One arginine sets the tone of this site. It lies on a β-strand of the target, offering a positive charge beside a phenylalanine that offers only a flat, greasy face, so a binder landing here has to satisfy both. The target is phosphoribosylpyrophosphate synthetase from Candidatus Muproteobacteria, possibly just one domain of it. The binder is a nanobody, a single antibody domain that makes contact mainly through three loops, CDR1 to CDR3. Nothing here has been tested at the bench: the structures and the effects on binding are all model predictions.

Target sequence: MDVMSVNRYETVTEAVQALKARGYAIAFEPVHAGLFDPQRGTIVDAPALQLVEFHRFEGETDPDDMAVIYVFEARDGRRGYVIDAYGPYADPLLGELLTRLGAGASP

Starting nanobody: EVQLVESGGGLVQAGGSLGLSCSASGLTVSRYIMGWYRQAPGKQREFVARINLAGGTDYADTVKGRFTISRDNAKNTVYLQMNSLKPEDTAVYYCSSEGPLGGDYWGQGTLVTVSS

In silico complex, binder last:
Amino acid sequence: MDVMSVNRYETVTEAVQALKARGYAIAFEPVHAGLFDPQRGTIVDAPALQLVEFHRFEGETDPDDMAVIYVFEARDGRRGYVIDAYGPYADPLLGELLTRLGAGASP
Amino acid sequence: EVQLVESGGGLVQAGGSLGLSCSASGLTVSRYIMGWYRQAPGKQREFVARINLAGGTDYADTVKGRFTISRDNAKNTVYLQMNSLKPEDTAVYYCSSEGPLGGDYWGQGTLVTVSS
Repeated sequence: MDVMSVNRYETVTEAVQALKARGYAIAFEPVHAGLFDPQRGTIVDAPALQLVEFHRFEGETDPDDMAVIYVFEARDGRRGYVIDAYGPYADPLLGELLTRLGAGASP
Repeated sequence: EVQLVESGGGLVQAGGSLGLSCSASGLTVSRYIMGWYRQAPGKQREFVARINLAGGTDYADTVKGRFTISRDNAKNTVYLQMNSLKPEDTAVYYCSSEGPLGGDYWGQGTLVTVSS
């Protein structure tokens, strides 16, 4: 029983299209302080972010095809996502951010 | 040690209702994507419902409008309310948890049988 990822989406492209339709349209970039919004040229600082969900894609053929989409909402209402590699090529800035958000996510 | 324990399965007549519970220990349900999957005899396990970290919900098309997932953070428990049950809903139902940095867990399952 190896259902480890979102079985609703088969590809990263399909998932991004669905996320955009739900209003998660900003392709954020991780930076030390939080997430950079390239459309506005501004950073959403980590305390203003909430991790909403994530979607893992484990690739059927090549470990280098493993990806994860993290979905975020900012306090100011901006909504977007970050695509990262899953496994040894994962972005360490994003991992550190997610750890900080886990500690800060308690109600 | 993480444990997910399902309860509430049983035999129910078509058109009836049944509520499932998933009690979690060793993790906090609001920090994970919590979900329900099911596996009918001779079929692959399929997605039923999930609730994300923000409380947003998502459902398989075959159960949308009939099933409701919910979460009680104080009890560290996730629920699946199943209404208007059909014989094709017969399956073993599994609670799941998926963490943002890994740490995925499954329960042992609870059997739901819907009779005509």

Numbering runs straight along each chain, not by an antibody scheme. The arginine is Arg56 and its neighbour is Phe54. In the starting model, the binder's Glu98 and Asp104, both in CDR3, form salt bridges with Arg56. CDR3's Pro100 rests on the target's Leu51, Phe54 and Tyr70, while CDR2 lies along Val52 and Glu53, and its Asp58 pairs with the target's Arg8. CDR1 reaches the tail around Gly102 and Ser106. Each round changes a few binder residues in the incumbent, the best design so far.

## Round 1: Thr28→Val and Glu98→Met

Thr28, in CDR1, has no steady contact with the target. Glu98, in CDR3, lies against Phe54 and Arg56 and forms a salt bridge with Arg56. The predicted binding outcome for this pair of mutations, with the incumbent as the point of comparison, is a gain, and both are carried forward. Val28 still touches nothing steadily, but Met98 now rests on Met4, Ser5, Val6, Phe54 and Arg56. A likely reason is that a greasy side chain suits this mixed patch, while Asp104 still supplies a negative charge for Arg56.

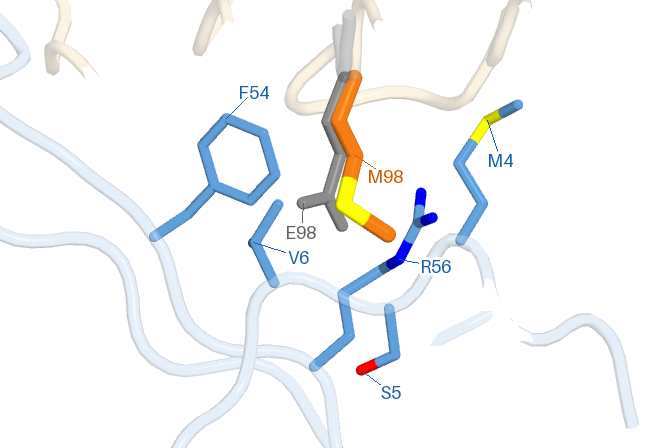
Close-up of Glu98→Met, with the old side chain in gray, the new one in orange and target residues Met4, Ser5, Val6, Phe54 and Arg56 in blue. Each close-up shows one of several predicted models, with close polar atoms joined by dashes; only those that persist from model to model count as bonds in the text.

## Round 2: Arg31→Leu, Asn52→Glu and Pro100→Thr

Arg31, in CDR1, hydrogen-bonds to the backbone of the target's Gly102 and sits against it. Asn52, in CDR2, touches Val52 and Glu53 and hydrogen-bonds to Glu53. Pro100 covers Leu51, Phe54, Tyr70, Ala103 and Gly104, and its backbone hydrogen-bonds to Tyr70. The triple variant is predicted to bind the target far less tightly than the incumbent, which stays. The model finds no placement it trusts, so there are no new contacts to read. One plausible contributor is Glu52, which would put a negative charge beside the target's own Glu53.

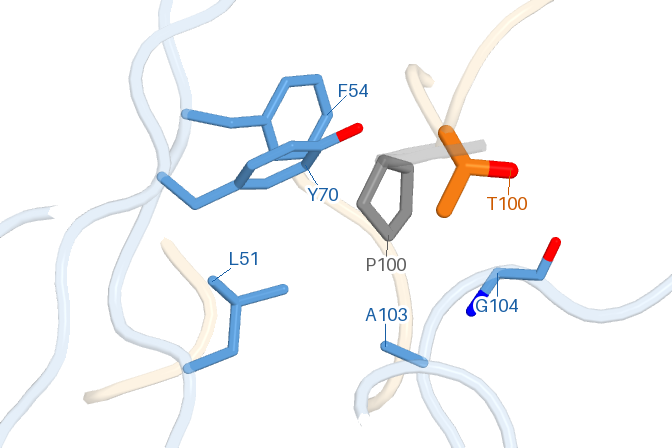
Close-up of Pro100→Thr, laid onto the earlier design's pose, with target residues Leu51, Phe54, Tyr70, Ala103 and Gly104.

## Round 3: Gly99→Asp, Pro100→His and Leu101→Ala

These three neighbours form the tip of CDR3. Gly99 only grazes Phe54 and Arg56, Pro100 covers the patch described in round 2, and Leu101 rests on the target's Leu98. The model suggests that the combination leaves affinity for the target much lower than before, so the incumbent stays. Asp99 gains a backbone hydrogen bond to Arg56, and His100 keeps one to Tyr70 while touching Phe54, Leu98 and Ala103. Ala101, however, merely brushes Tyr86. Its small side chain probably gives up the greasy contact with Leu98, though the three effects cannot be separated.

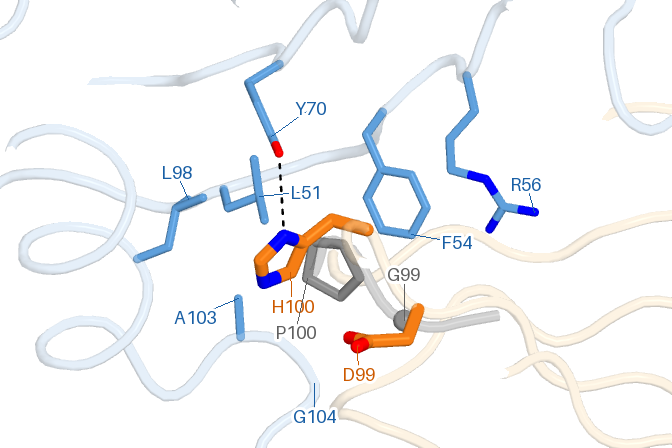
Close-up of Pro100→His and Gly99→Asp, with target residues including Leu51, Phe54, Arg56, Tyr70 and Leu98.

## Round 4: Tyr32→Gln, Gly99→Met and Leu101→Thr

Tyr32, in CDR1, sits on the target's Gly104, and its side chain hydrogen-bonds to the backbone of Ala105. Gly99 and Leu101 are as in round 3. The prediction is that this trio weakens binding severely, and the incumbent stays. Gln32 finds no steady partner. Met99 reaches Ser106 and Pro107, and Thr101 makes a backbone hydrogen bond to Tyr86 but leaves Leu98. The whole pose shifts, and Arg31 lets go of Gly102. Losing an aromatic ring at 32 and a greasy side chain at 101 may both contribute.

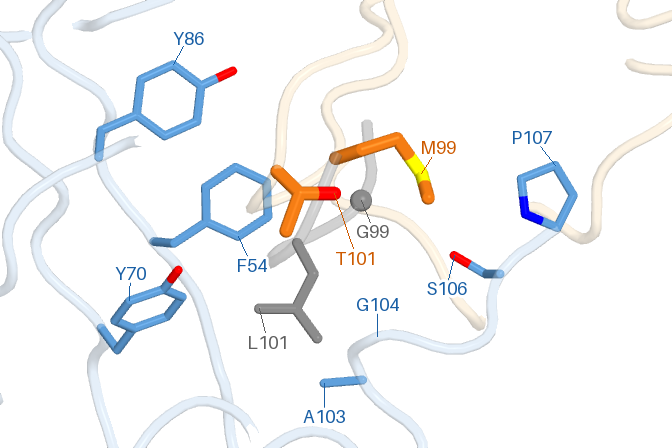
Close-up of Gly99→Met and Leu101→Thr, with target residues including Phe54, Tyr86, Ser106 and Pro107.

## Round 5: Gly99→Ala, Pro100→Leu and Asp104→Glu

Gly99 and Pro100 are as before. Asp104, late in CDR3, touches Met4 and holds the salt bridge to Arg56. Set against the incumbent, this variant is predicted to be a much weaker binder of the target, so it is dropped. Ala99 makes only glancing contacts. Leu100 touches Phe54, Tyr70 and Leu98, but its backbone now bonds to Arg56 rather than Tyr70. Glu104 has the same charge as aspartate on a longer side chain, yet in the shifted pose the salt bridge is gone. That loss is a reasonable suspect, but not an isolated one.

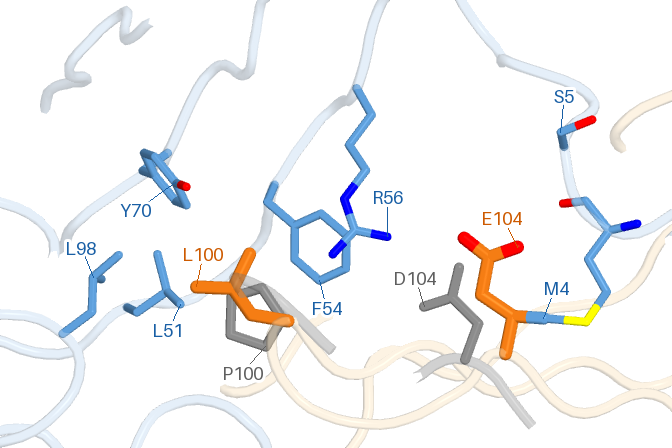
Close-up of Pro100→Leu and Asp104→Glu, with target residues including Met4, Phe54, Arg56, Tyr70 and Leu98.

## Round 6: Tyr32→Thr and Tyr59→Gln

Tyr32 has the contacts with Gly104 and Ala105 described in round 4. Tyr59, at the end of CDR2, only skims the target's Arg8. The predicted binding outcome for the pair, with the incumbent as the point of comparison, is a heavy loss, and the incumbent stays. Thr32 has no steady contact, whereas Gln59 gains a backbone hydrogen bond to Arg8. The pose shifts again, and Arg31 moves off Gly102. Threonine is small and lacks the aromatic ring, which probably leaves the target's tail less well covered.

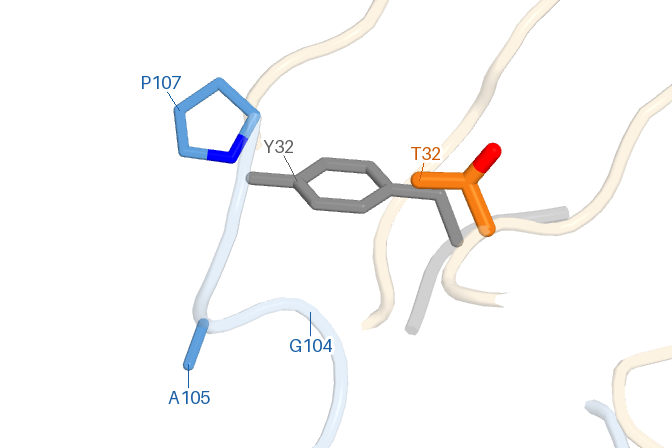
Close-up of Tyr32→Thr, with target residues Gly104, Ala105 and Pro107.

## Round 7: Arg31→Met, Ala54→Val and Tyr105→Arg

Arg31 has the Gly102 contacts described in round 2. Ala54, in CDR2, rests on Val52, and Tyr105, at the end of CDR3, just reaches Met4. This variant is predicted to bind the target more tightly than the incumbent, and all three mutations are carried forward. Met31 keeps its contact with Gly102 without the hydrogen bond, Val54 covers Gln50 as well as Val52, and Arg105 touches Met4 as lightly as tyrosine did. The extra greasy surface at 54 is a sensible explanation, although the model does not isolate it.

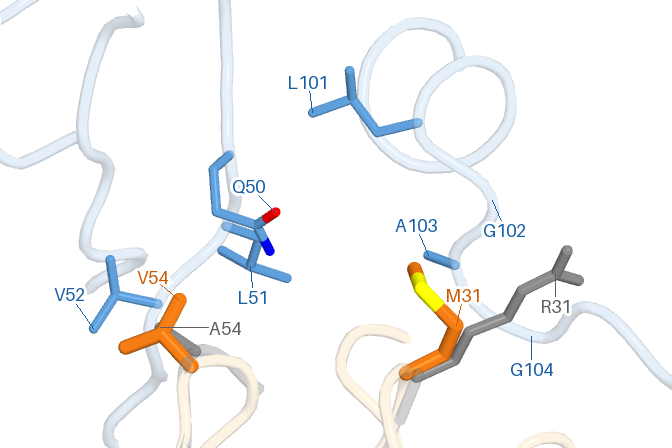
Close-up of Arg31→Met and Ala54→Val, with target residues including Gln50, Val52, Gly102 and Ala103.

## Round 8: Leu27→Phe, Asp58→Glu and Ser97→Asp

Leu27, in CDR1, brushes Ala105, Ser106 and Pro107. Asp58, in CDR2, sits on Arg8 and forms a salt bridge with it. Ser97, in CDR3, lightly meets Met4. The model suggests that the triple change leaves affinity for the target far lower than before, so the incumbent stays. It offers no trustworthy pose, and the contacts cannot say which mutation is to blame. Glu58 at least preserves the charge that Arg8 wants, while Asp97 would place a new charge next to greasy Met4.

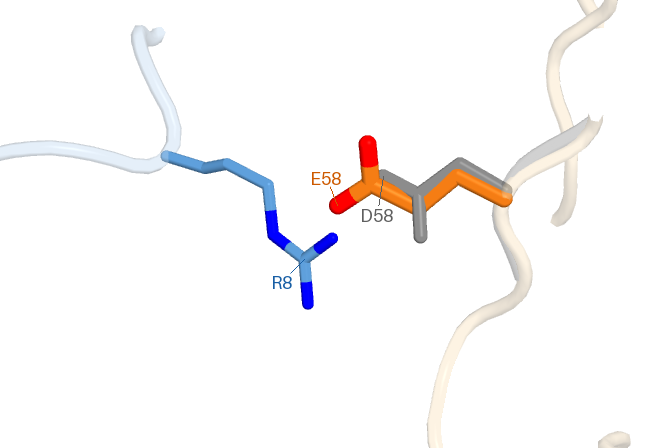
Close-up of Asp58→Glu, laid onto the earlier design's pose, with target residue Arg8.

## Round 9: Ser96→Tyr, Gly99→Val and Asp104→Asn

Ser96, at the start of CDR3, sits against Met4. Gly99 now makes a backbone hydrogen bond to Arg56. Asp104 touches Met4 and pairs with Arg56, but also lies near the target's Asp2, a like charge. The prediction is that these mutations weaken binding drastically, and the incumbent stays. No reliable pose emerges. Asn104 would ease the tension with Asp2, but it has no charge with which to answer Arg56, and that is probably the larger cost.

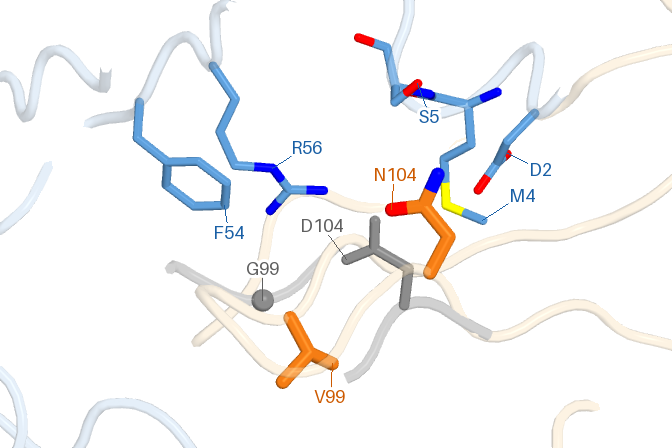
Close-up of Asp104→Asn and Gly99→Val, laid onto the earlier design's pose, with target residues Asp2, Met4, Ser5, Phe54 and Arg56.

## Round 10: Leu27→Tyr, Met98→Tyr and Gly99→Ala

Leu27 brushes the tail as before, Met98 rests on Met4, Phe54 and Arg56, and Gly99 holds its backbone bond to Arg56. Against the incumbent, the variant is predicted to be a far weaker binder of the target, so nothing changes hands. Tyr27 has no steady contact, and Ala99 keeps the backbone bond. Tyr98 sits on Val6, Phe54 and Arg56, and its side chain hydrogen-bonds to Arg56's backbone, but it leaves Met4. The pose shifts, and Ser96 and Tyr37 leave Met4 too. The bulkier, stiffer ring may simply fit this corner less well than methionine.

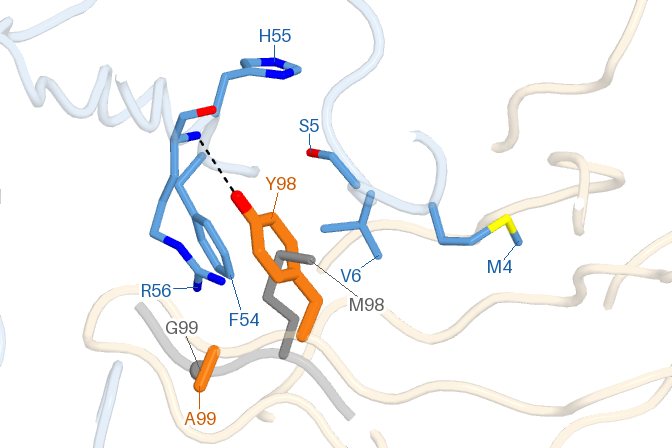
Close-up of Met98→Tyr and Gly99→Ala, with target residues including Met4, Val6, Phe54 and Arg56.

## Round 11: Gly26→Leu and Ser97→Tyr

Gly26, at the start of CDR1, makes a backbone hydrogen bond to Ser106, and Ser97 lightly meets Met4. The predicted binding outcome for the pair, measured against the incumbent, is a loss, though not among the severest, and the incumbent stays. Leu26 only grazes Ser106 and Pro107, and the backbone bond is gone. Tyr97 meets Met4 no better than serine did, and Met98 loses its contact with Arg56. The missing bond at 26 is the clearest candidate.

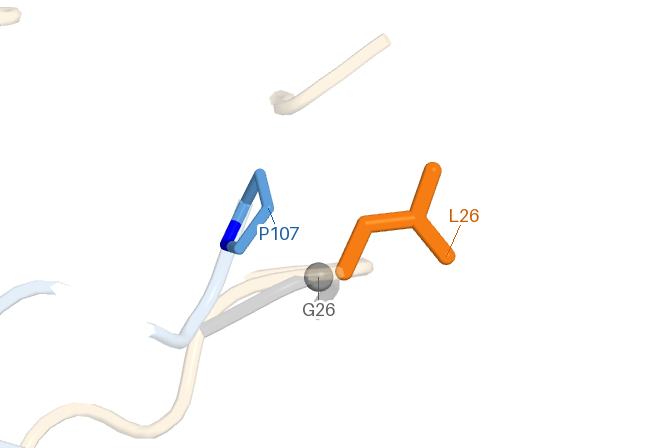
Close-up of Gly26→Leu, with target residue Pro107.

## Round 12: Arg50→Glu, Pro100→Val and Asp104→Gly

Arg50, in CDR2, sits uneasily close to the target's Arg8, another positive charge. Pro100 covers Leu51, Phe54 and Ala103 and keeps its backbone bond to Tyr70. Asp104 has the mixed surroundings described in round 9. The variant is predicted to bind the target far less tightly than the incumbent, which stays. The pose cannot be trusted. On paper Glu50 should please Arg8, but Gly104 has no side chain to pair with Arg56, which may well outweigh any benefit.

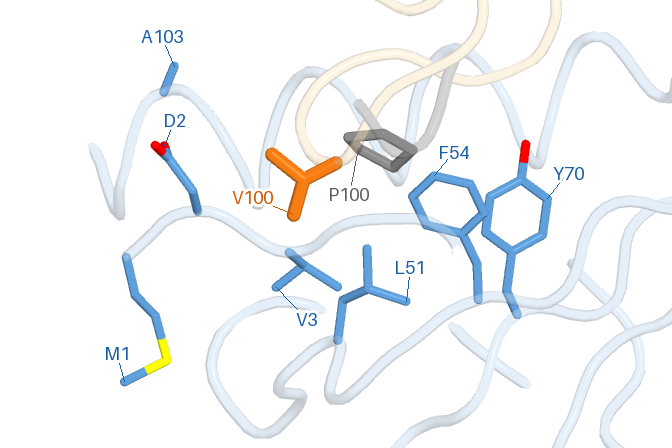
Close-up of Pro100→Val, with target residues including Val3, Leu51, Phe54, Tyr70 and Ala103.

## Round 13: Gly26→Thr, Gly99→Asp and Leu101→Phe

Gly26 and Gly99 hold backbone bonds to Ser106 and Arg56 respectively, and Leu101 sits on Leu98 and Ala103. The model suggests that this trio leaves affinity for the target much lower than before, and the incumbent stays. Thr26 has no steady contact, Asp99 keeps its backbone bond, and Phe101 holds Leu98 but not Ala103. Met31 comes off Gly102, while Ser96 and Asp104 come off Met4. The lost bond at 26 probably hurts, as it may in round 11, but it need not account for the whole drop.

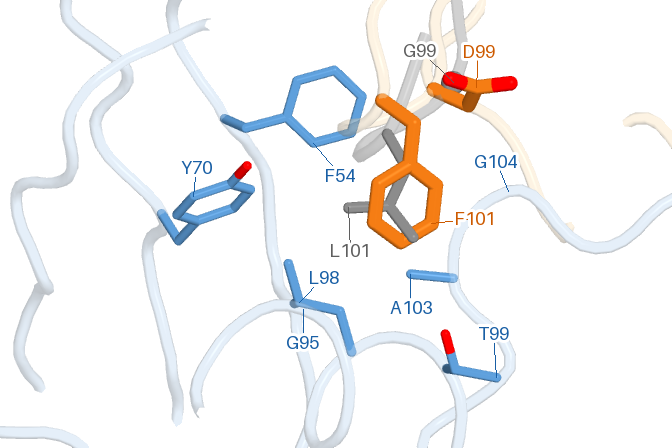
Close-up of Leu101→Phe and Gly99→Asp, with target residues including Phe54, Leu98, Thr99 and Ala103.

## Round 14: Leu53→Val, Ser96→Pro and Ser97→Asp

Leu53, in CDR2, rests on Leu51 and Val52 and shares a backbone-to-backbone hydrogen bond with Val52. Ser96 sits on Met4, and Ser97 lightly meets it. The prediction is that this combination weakens binding very strongly, so the incumbent stays. With no dependable pose, the contacts do not explain the result. Valine is greasy but shorter than leucine, so it may cover less of the strand, and Asp97 again brings a charge towards Met4.

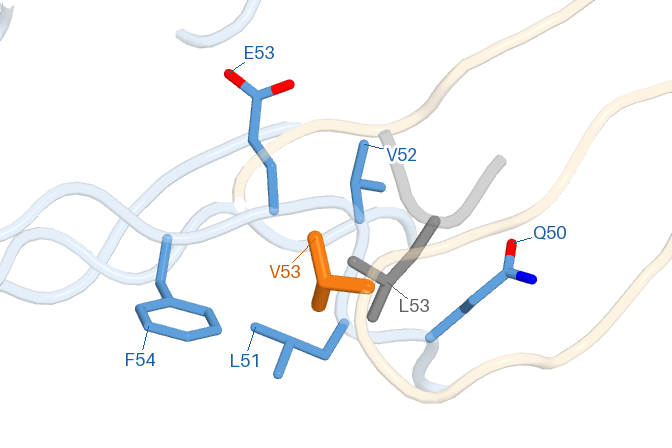
Close-up of Leu53→Val, with target residues Gln50, Leu51, Val52, Glu53 and Phe54.

## Round 15: Leu27→Trp, Tyr32→Arg and Ser97→Glu

Leu27 brushes the tail, Tyr32 now only grazes Gly104 and Ala105, and Ser97 lightly meets Met4. Set against the incumbent, this variant is predicted to be a much weaker binder of the target, and it is set aside. None of the three new side chains makes steady contact. The pose shifts, Tyr37 and Ser96 leave Met4, and Asn52 moves off Glu53. Large or charged replacements at these lightly touching positions seem to disturb the fit without paying for it.

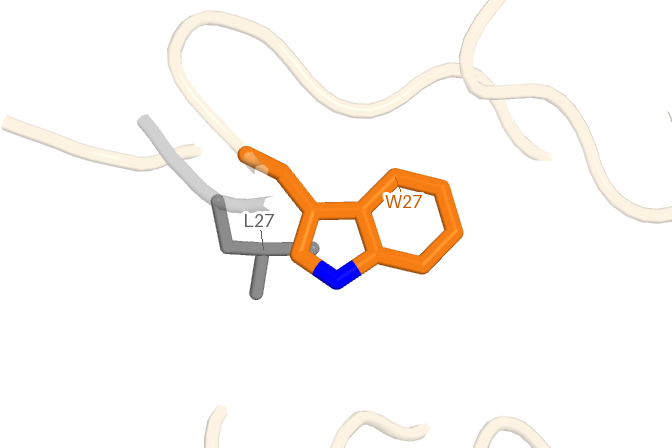
Close-up of Leu27→Trp, with the old binder laid onto the new pose and no target residue close enough to be drawn.

## Round 16: Leu27→Gly and Gly102→Pro

Leu27 is as before. The binder's own Gly102, in CDR3, slightly touches the target's Arg56 and Tyr86. The predicted binding outcome for the pair, with the incumbent as the point of comparison, is a large loss, and the incumbent stays. Gly27 touches nothing steadily, while Pro102 gains contact with Tyr86. The pose shifts, with Tyr37 and Ser96 leaving Met4. Proline is much more rigid than glycine, so it may force CDR3 out of its preferred shape.

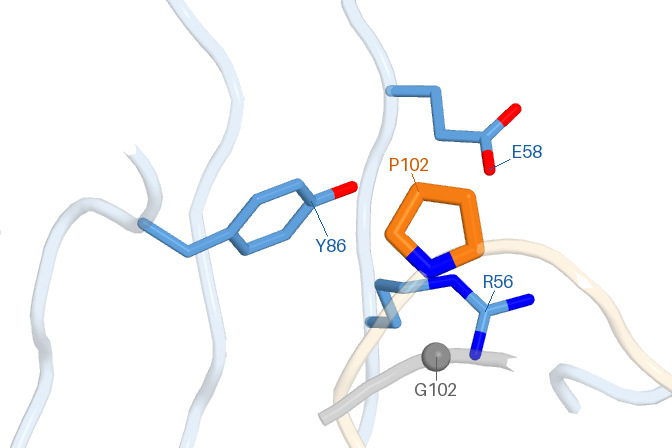
Close-up of Gly102→Pro, with the old binder laid onto the new pose and target residues Arg56, Glu58 and Tyr86.

## Round 17: Val28→Asp, Val54→Tyr and Met98→Glu

Val28, idle when it first appeared, now sits against Ser106 and Pro107. Val54 covers Gln50 and Val52, and Met98 rests on Met4, Phe54 and Arg56. The variant is predicted to bind the target far less tightly than the incumbent, which stays. No credible pose results. Glu98 restores the starting residue and a possible partner for Arg56, but it gives up methionine's greasy contact, and Asp28 puts a charge where valine met a proline. Either could matter.

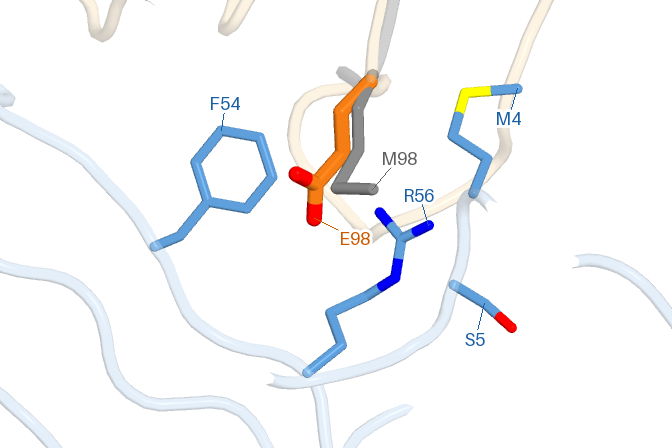
Close-up of Met98→Glu, laid onto the earlier design's pose, with target residues Met4, Ser5, Phe54 and Arg56.

## Round 18: Leu27→Val, Arg50→Tyr and Leu101→His

Leu27 brushes the tail, Arg50 crowds Arg8, and Leu101 covers Leu98 and Ala103. The model suggests that this trio leaves affinity for the target lower than before, if less drastically than in many rounds, and the incumbent stays. Val27 has no steady contact. Tyr50 touches Arg8, Glu53 and His55 and hydrogen-bonds to Arg22 and Glu53. His101 moves to Gly104, Ala105 and Ser106, away from Leu98. The pose shifts, and Met31 and Asp58 lose contacts. New polar bonds apparently do not make up for the greasy contact lost at 101.

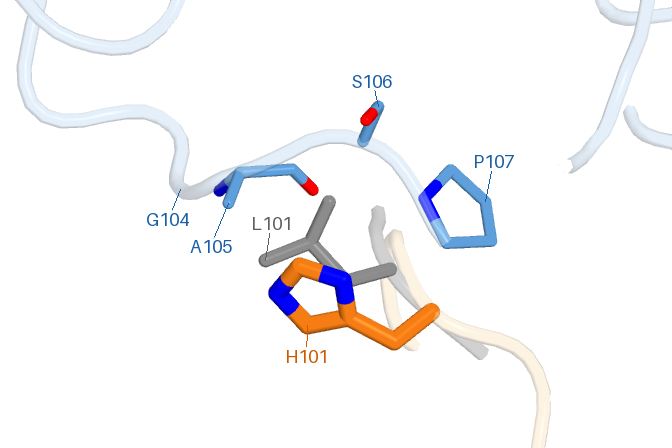
Close-up of Leu101→His, with the old binder laid onto the new pose and target residues Gly104, Ala105, Ser106 and Pro107.

## Round 19: Val28→Tyr and Asp58→Glu

Val28 sits against Ser106 and Pro107, and Asp58 touches Arg8 and forms a salt bridge with it. The prediction is that this pair strengthens binding, and both mutations are carried forward. Tyr28 reaches Ala105 as well as Ser106 and Pro107, Glu58 keeps both the contact and the salt bridge, and Trp106 gains contact with Val3. The broader aromatic surface at 28 is the likelier source of the gain, since Glu58 does the same job as aspartate.

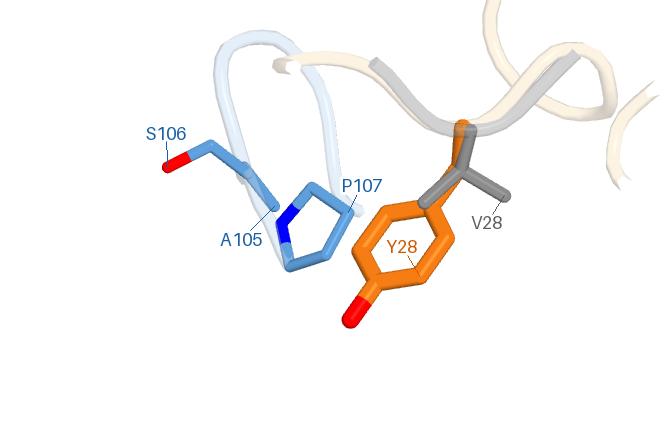
Close-up of Val28→Tyr, with target residues Ala105, Ser106 and Pro107.

## What this target wants from a binder

The design from round 19 is the overall best. It is predicted to bind far better than the starting nanobody, and its modelled interface is a confident one.

Final nanobody: EVQLVESGGGLVQAGGSLGLSCSASGLYVSMYIMGWYRQAPGKQREFVARINLVGGTEYADTVKGRFTISRDNAKNTVYLQMNSLKPEDTAVYYCSSMGPLGGDRWGQGTLVTVSS

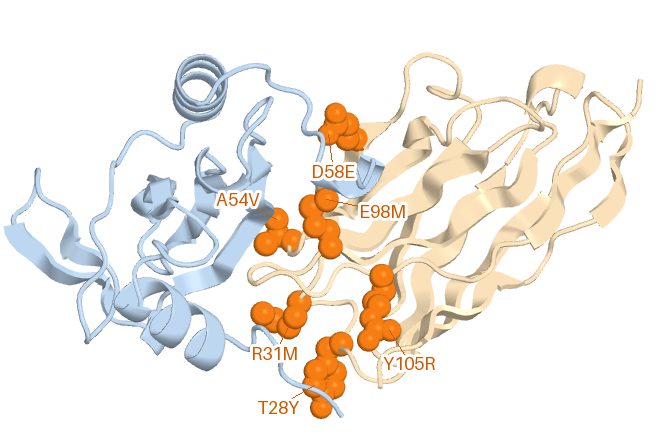
The whole final complex, with the target in pale blue, the binder in pale orange and the side chains that differ from the start as orange spheres.

Because every round combined mutations, these lessons are what the predictions favor, not proof about single residues.

Around Arg56 and Phe54, they favor a division of labour. Asp104 supplies the negative charge, and glutamate, asparagine and glycine there all appear in variants that fare far worse. Met98 supplies greasy contact with Met4 and Phe54, and variants with tyrosine or a return to glutamate also fall well behind. Gly99 and Pro100 are best left alone: every variant that changes either does badly, although always in company. Position 101 seems to want leucine against Leu98, since alanine, threonine, phenylalanine and histidine all come with losses.

Along the strand, Leu53 and Val54 offer modest greasy side chains to Gln50, Leu51 and Val52, while Asn52 bonds to Glu53. Position 58 needs a negative charge for Arg8. Glutamate sits in both a failed and a successful combination, so it appears tolerable rather than decisive.

At the tail, from Gly102 to Pro107, a broad greasy or aromatic side chain at 28 and methionine at 31 look favorable, with Gly26 and Tyr32 kept. Avoid charge at 28, and avoid bulk or charge at 97, where serine's light touch on Met4 is never improved upon. Above all, be wary of trading a settled greasy contact for a new hydrogen bond: several variants here gain bonds and are still predicted to bind less well.